A tryptophan in a loop near the C-terminus marked this site on the target, an Inovirus Gp2 family protein from Rhodanobacteraceae. The site also took in a helix near the N-terminus, bearing leucines and another tryptophan. A 78-residue minibinder faced it mainly through its third and fourth helices. All structures and binding effects described here were computed, not measured in a laboratory.

Target sequence: MSEEVTRTTQTTLQTALGNWLQGAEPNAFITYSFRRAVSYDMACKTFGSHAYKLKCHFFGRNSKRRLAMIPVIEKYYAGKSYGALETDSEGIHIHCLIHLPEQPKDHMELIRETWISANPACGDPLVYCPNSDEWFKEIRTDDTANILINYALKTCTRDTESVLWKFVSLGQ

Starting binder: SKEEKKRVIKMFIKLVEERKDLLTDEQIKQAYELADELKNKDYSLNKIGSKIFVFLAIALKGYPGAVPEIMEKIRDAV

Modelled complex:
């Protein structure tokens, strides 16, 4: 079946995602990178583990609370990716608009460590986090939020599976 | 798995029927047509969920709080 979205459907989908973000009040835009090509299912499992670990840190293991987030897959088409892929084949980034408690930048080390923990103890690494801070953007204004929302939504218009629907949450 | 897919599709239709107050007759018809497509095509679970999300986002654009509520329940059916 075609993965394409018509112009009207694209606008409607973008509006729905924007409305979700109104309820989530994102204060950070995080880019998660993989070291190698991974399937959609593997990306979802890896991100899900990461989101669970963050939830445990912020709310406790027994809590049913969820961090407000909208994670979106970006696939690159020019043989380049964000992060160090080992091949010229397709790669995946996950862009996550998220509301982190208190001061979002105070959580950067936690988020980096939690993401990198997806790497196996031995064997080929699965994930990557750059040494620079480019993977983390603090959102302080509605204008910045709108710019980053539009960026993430452009990547999902080519693939209806771009939104990781299993992890979308308004928070509670 | 095929069992997860069945649960997701059943939950989708259950929620459409519970929320008929938010949908037109044409949208309800479209929901049943989508459910038939999801049952008959060999889609991944992720694609099934994404197609349900796109349908709900378009159909419920006037009720945007309902889309995440419904999707959370469908997610929990997995």

## Mutant 1: V54E

The swap V54E, in binder helix 3, raised predicted affinity. Valine had only grazed the target's Thr160, whereas glutamate hydrogen-bonded to it and lay against both Thr160 and Leu13. A longer side chain with a polar tip probably suited this partly greasy, partly polar spot. The binder's Phe53 also gained contact with Thr160. This mutant became the working design.

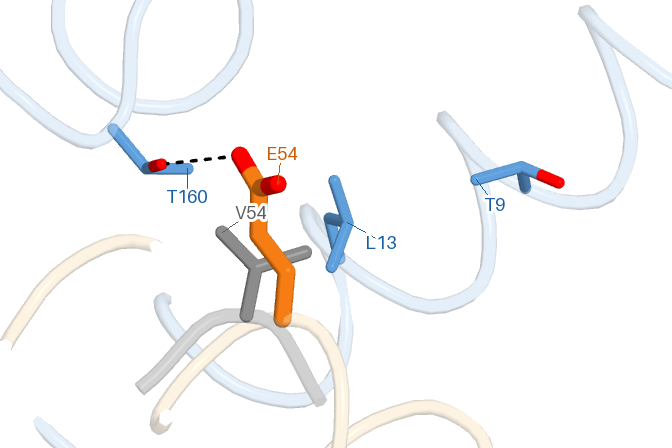
V54E beside target Thr9, Leu13 and Thr160, with the old side chain gray, the new one orange and target residues blue. Only one of the repeated predictions is pictured each time, with dashes for its possible hydrogen bonds; the text follows the consensus of the predictions, so the two can differ.

## Mutant 2: E54N

With E54N, the modelled interface deteriorated. Asparagine retained the Leu13 contact and the hydrogen bond to the target's Thr160, but no longer packed against that threonine. Glutamate's extra reach may have mattered, although its charge was removed too. Glu54 stayed.

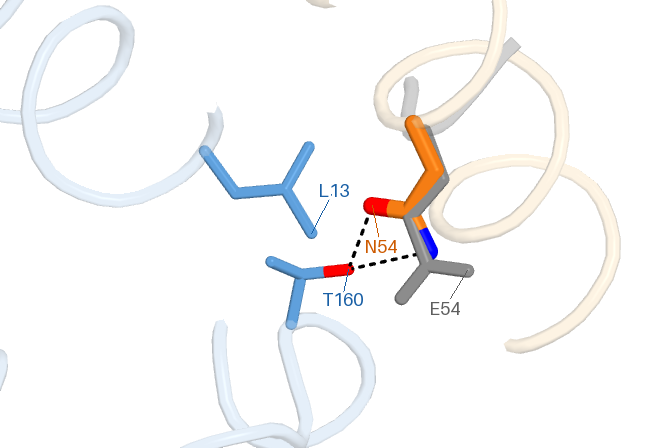
E54N with target Leu13 and Thr160.

## Mutant 3: A57L

A57L, also in helix 3, was far inferior by the score. Alanine had sat lightly against the target's Thr12, Leu13 and Ala16. Leucine packed against Leu13, but the binder shifted: its Phe53 left Ala16 and Trp20, and its Glu54 left Leu13. New contacts with the target's Cys156 and Lys166 did not compensate. There was apparently too little room for leucine.

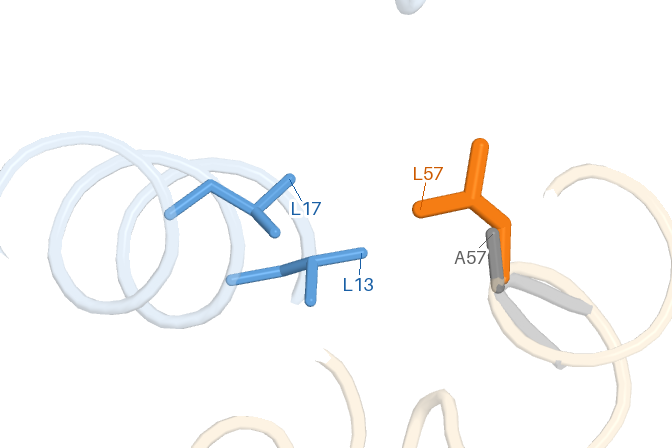
A57L near target Leu13 and Leu17, with the old binder laid onto the new pose.

## Mutant 4: S50G

Predicted affinity fell sharply with S50G. This helix 3 serine had hydrogen-bonded to the target's Thr160 and the backbone of Glu161, while also resting against Glu161. Glycine merely brushed Thr160 and Trp165. Removing the side chain probably left a gap, and glycine also tends to destabilize helices.

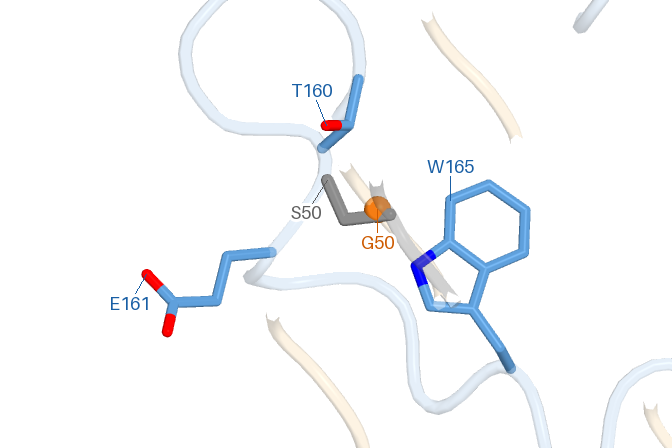
S50G with target Thr160, Glu161 and Trp165.

## Mutant 5: Y63F

The loop swap Y63F was expected to hurt greatly. Tyr63 had made no consistent contact with the target, yet without its hydroxyl the binder could not be placed with confidence. The contacts did not explain this, though a role in the binder's own fold was possible.

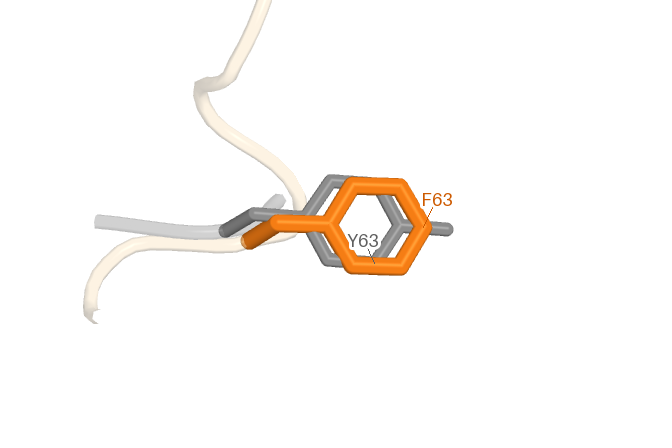
Y63F laid onto the earlier design's pose, with no target residue close enough to draw.

## Mutant 6: G49M

G49M improved the modelled interface. Glycine in helix 3 had scarcely reached the target's Trp165, while methionine packed against it, as a flexible, nonpolar side chain readily does on an aromatic ring. The binder's Ser50 also settled against Trp165 but gave up its hydrogen bonds, and Glu72 lost contact with the target's Ser169. Better covering of the tryptophan seemed to outweigh those losses. Met49 joined Glu54 in the working design.

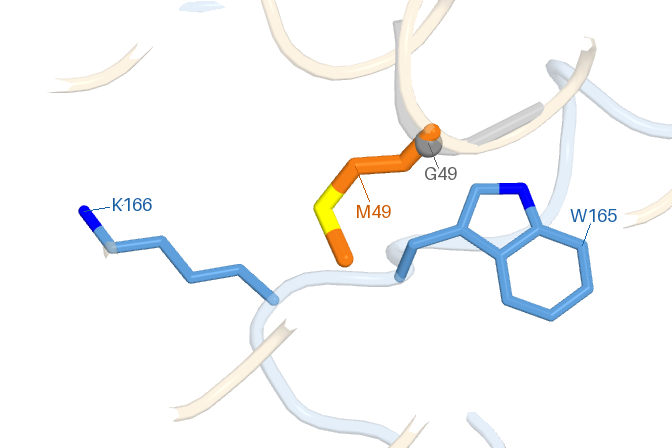
G49M with target Trp165 and Lys166.

## Mutant 7: N46M

By the score, N46M was greatly inferior. Asn46, in helix 3, had packed against the target's Tyr40 and hydrogen-bonded both to it and to the backbone of Glu161, Val163 and Trp165. With methionine, no reliable pose emerged. An amide can both donate and accept hydrogen bonds, and methionine presumably could not satisfy the exposed backbone in its place.

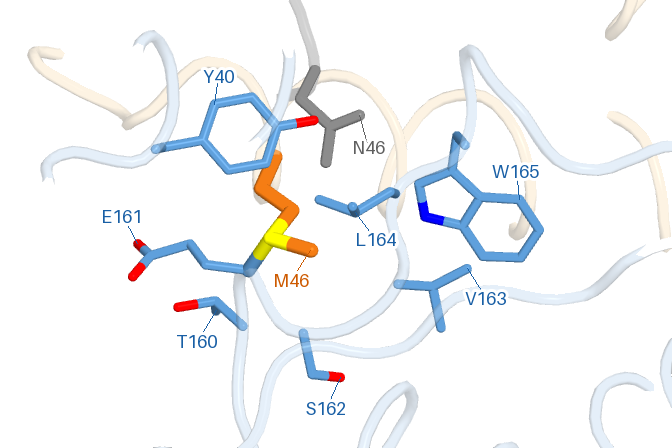
N46M among target Tyr40 and residues Thr160 through Trp165.

## Mutant 8: P68F

P68F, in helix 4, left predicted affinity about the same. Proline had rested on the target's Trp20, and phenylalanine kept that contact while adding Asn19 and Leu170. The position accepted a larger nonpolar group, but the extra contacts brought no evident benefit, so Pro68 remained.

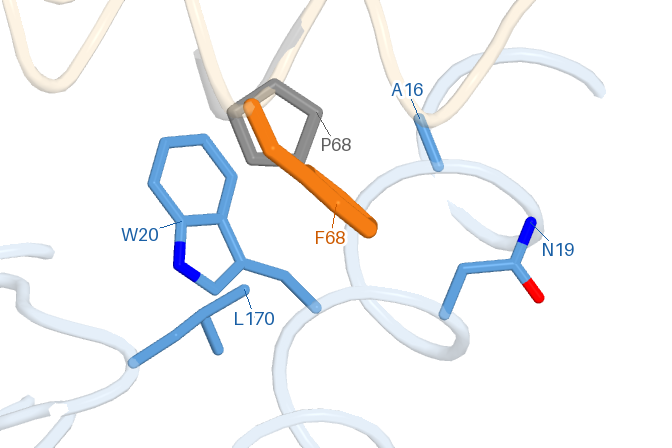
P68F with target Ala16, Asn19, Trp20 and Leu170.

## Mutant 9: P68G

The modelled interface deteriorated with P68G. Glycine hardly touched the target's Trp20, where proline had packed. Read alongside the phenylalanine mutant, this suggested that position 68 needed some nonpolar surface against the tryptophan, and that proline supplied enough.

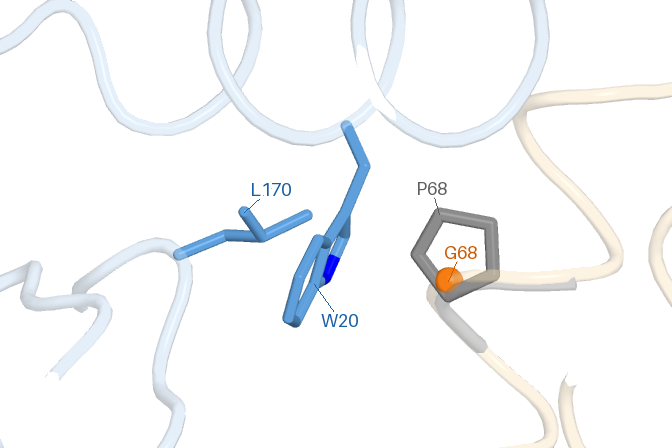
P68G with target Trp20 and Leu170.

## Mutant 10: F53W

F53W was expected to hurt binding. Phe53, in helix 3, had bridged the two parts of the site, touching the target's Ala16, Leu17 and Trp20 as well as Thr160 and Trp165. Tryptophan kept them all and added Leu13, which the binder's Ile58 now also reached. The contacts alone did not account for the decline, but the larger ring may have fitted less comfortably.

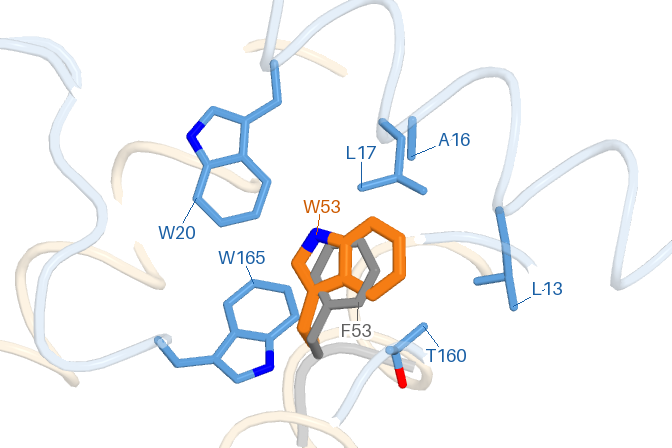
F53W among target Leu13, Ala16, Leu17, Trp20, Thr160 and Trp165.

## Mutant 11: F53Y

Predicted affinity was lower with F53Y. Tyrosine preserved phenylalanine's contacts, added Leu13 and hydrogen-bonded to the backbone of the target's Leu13 and Leu17. Meanwhile the binder's Ser50 traded its packing on Thr160 and Trp165 for hydrogen bonds. Both replacements at position 53 added bulk and a polar group, so this largely hydrophobic pocket appeared to prefer the plain ring. Phe53 was retained.

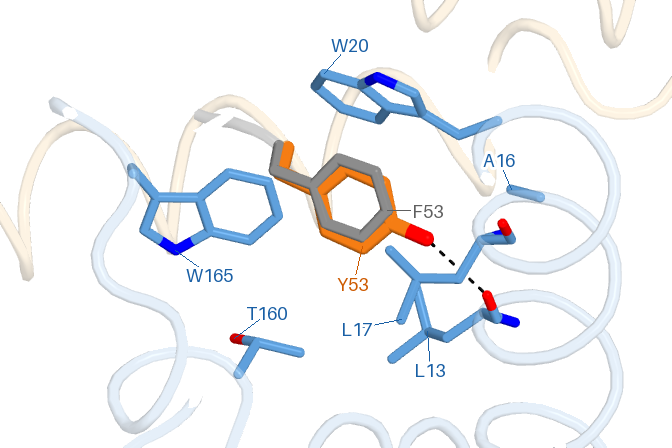
F53Y among target Leu13, Ala16, Leu17, Trp20, Thr160 and Trp165.

## Mutant 12: E4L

E4L, in helix 1, made the modelled interface deteriorate severely. Glu4 had formed a salt bridge with the target's Lys166, and the leucine mutant had no trustworthy placement on the target. Losing the charge pair was a plausible cause, although an effect on the binder's fold could not be excluded.

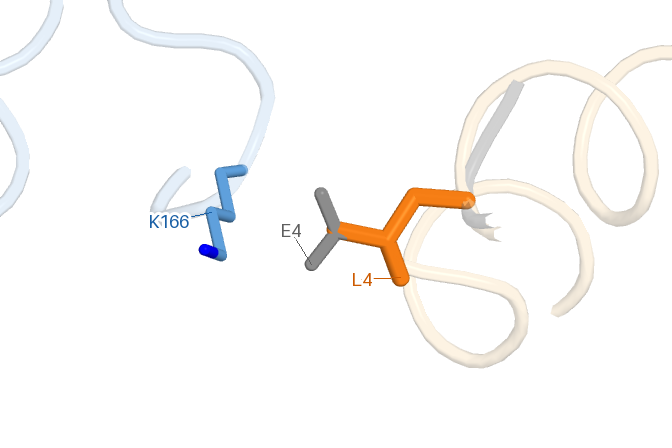
E4L near target Lys166, with the mutant laid onto the earlier design's pose.

## Mutant 13: R75N

The helix 4 swap R75N was inferior by the score. Arginine had lain along the target's Arg66 and Lys166 and hydrogen-bonded to the backbone of Val168, despite the like charge on Arg66. Asparagine kept the Lys166 and Val168 contacts and added a bond to the backbone of Trp165, but left Arg66. Elsewhere, the binder's Ser44 lost a hydrogen bond to Glu161. The long side chain's packing may have been worth more than relief from repulsion.

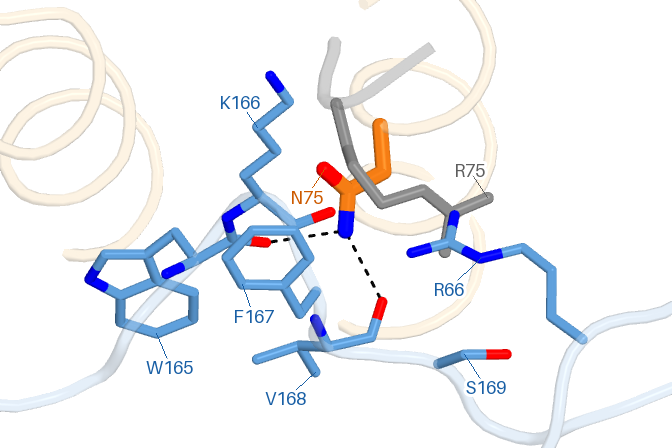
R75N with target Arg66 and residues Trp165 through Ser169.

## Mutant 14: I58F

Predicted affinity was higher with I58F. Isoleucine, in helix 3, had made only glancing contact with the target's Thr9 and Thr12, and phenylalanine packed against both. Threonines offer methyl groups as well as hydroxyls, and the broad ring probably covered that surface better. Phe58 was carried into the working design.

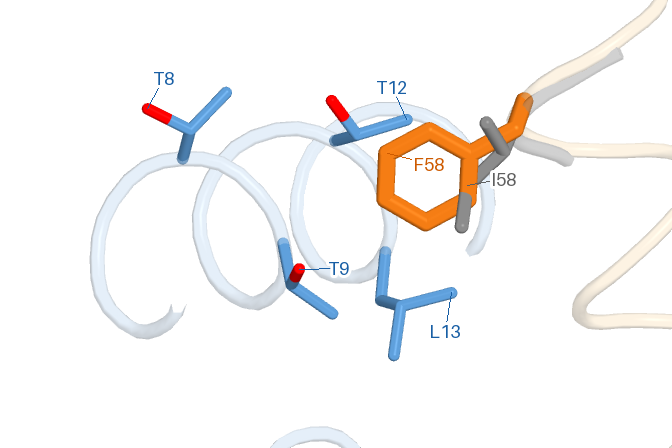
I58F with target Thr8, Thr9, Thr12 and Leu13.

## Mutant 15: E72D

E72D, in helix 4, was expected to hurt. Glutamate had packed against the target's Ser169 and Leu170 and hydrogen-bonded to the backbone of Leu170. Aspartate only skimmed this stretch of loop. Because the charge was unchanged, the shorter reach was the likely cause.

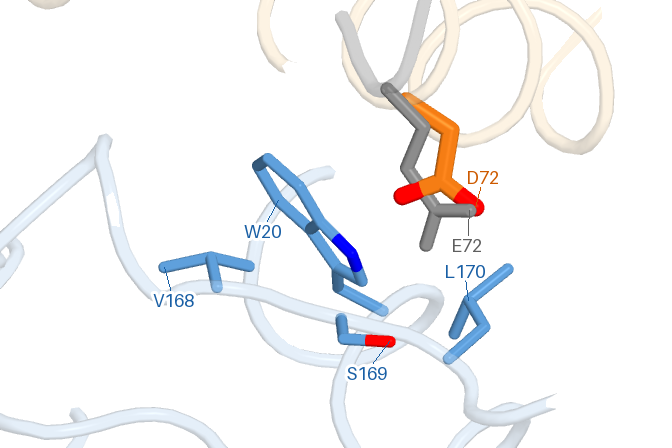
E72D with target Trp20, Val168, Ser169 and Leu170.

## Mutant 16: N46I

N46I lowered predicted affinity steeply. Asparagine's hydrogen bonds to the target's Tyr40 and the backbone around Val163 gave way to an uncertain pose. Branched isoleucine thus fared like flexible methionine, which suggested that the missing amide mattered more than the shape of its replacement.

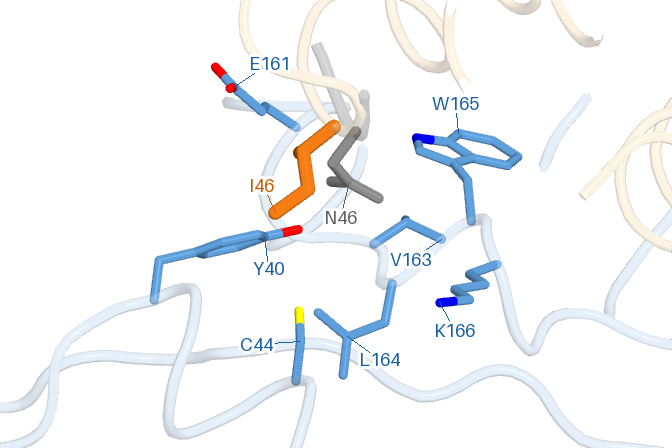
N46I laid onto the earlier design's pose, near target Tyr40, Cys44, Glu161 and Val163 through Lys166.

## What the predictions favored

The best design combined V54E, G49M and I58F. It was far superior to the start by the score, and its interface was predicted with confidence.

Final binder: SKEEKKRVIKMFIKLVEERKDLLTDEQIKQAYELADELKNKDYSLNKIMSKIFEFLAFALKGYPGAVPEIMEKIRDAV

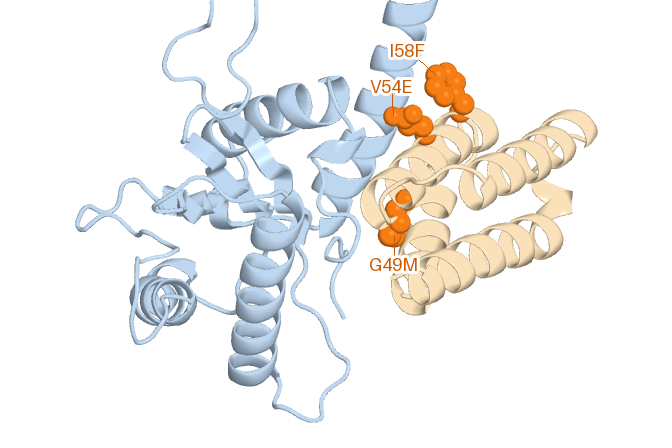
The whole final complex, with the target pale blue, the binder pale orange and side chains that differ from the start as orange spheres.

The predictions favored a binder whose helix 3 carried the interface. It needed an amide at 46 for the target's Tyr40 and loop backbone, methionine at 49 against Trp165, and a plain aromatic ring at 53 contacting both Trp20 and Trp165. Glutamate at 54 suited Leu13 and Thr160, and phenylalanine at 58 covered Thr9 and Thr12. Between them, serine at 50 and small alanine at 57 were best left in place.

Around this core, the models preferred a nonpolar side chain at 68 against the target's Trp20 and long side chains at 72 and 75 to reach its loops. They also favored the binder's Glu4, paired with Lys166, and its Tyr63, for reasons that remained unclear.

The swaps to avoid, by these predictions, were nonpolar residues at 4 or 46, glycine at 50 or 68, bulk at 57, larger or more polar rings at 53, and shorter side chains at 54, 72 or 75. Added size helped at some positions where the binder had only grazed the target, but extra contacts alone did not ensure higher predicted affinity.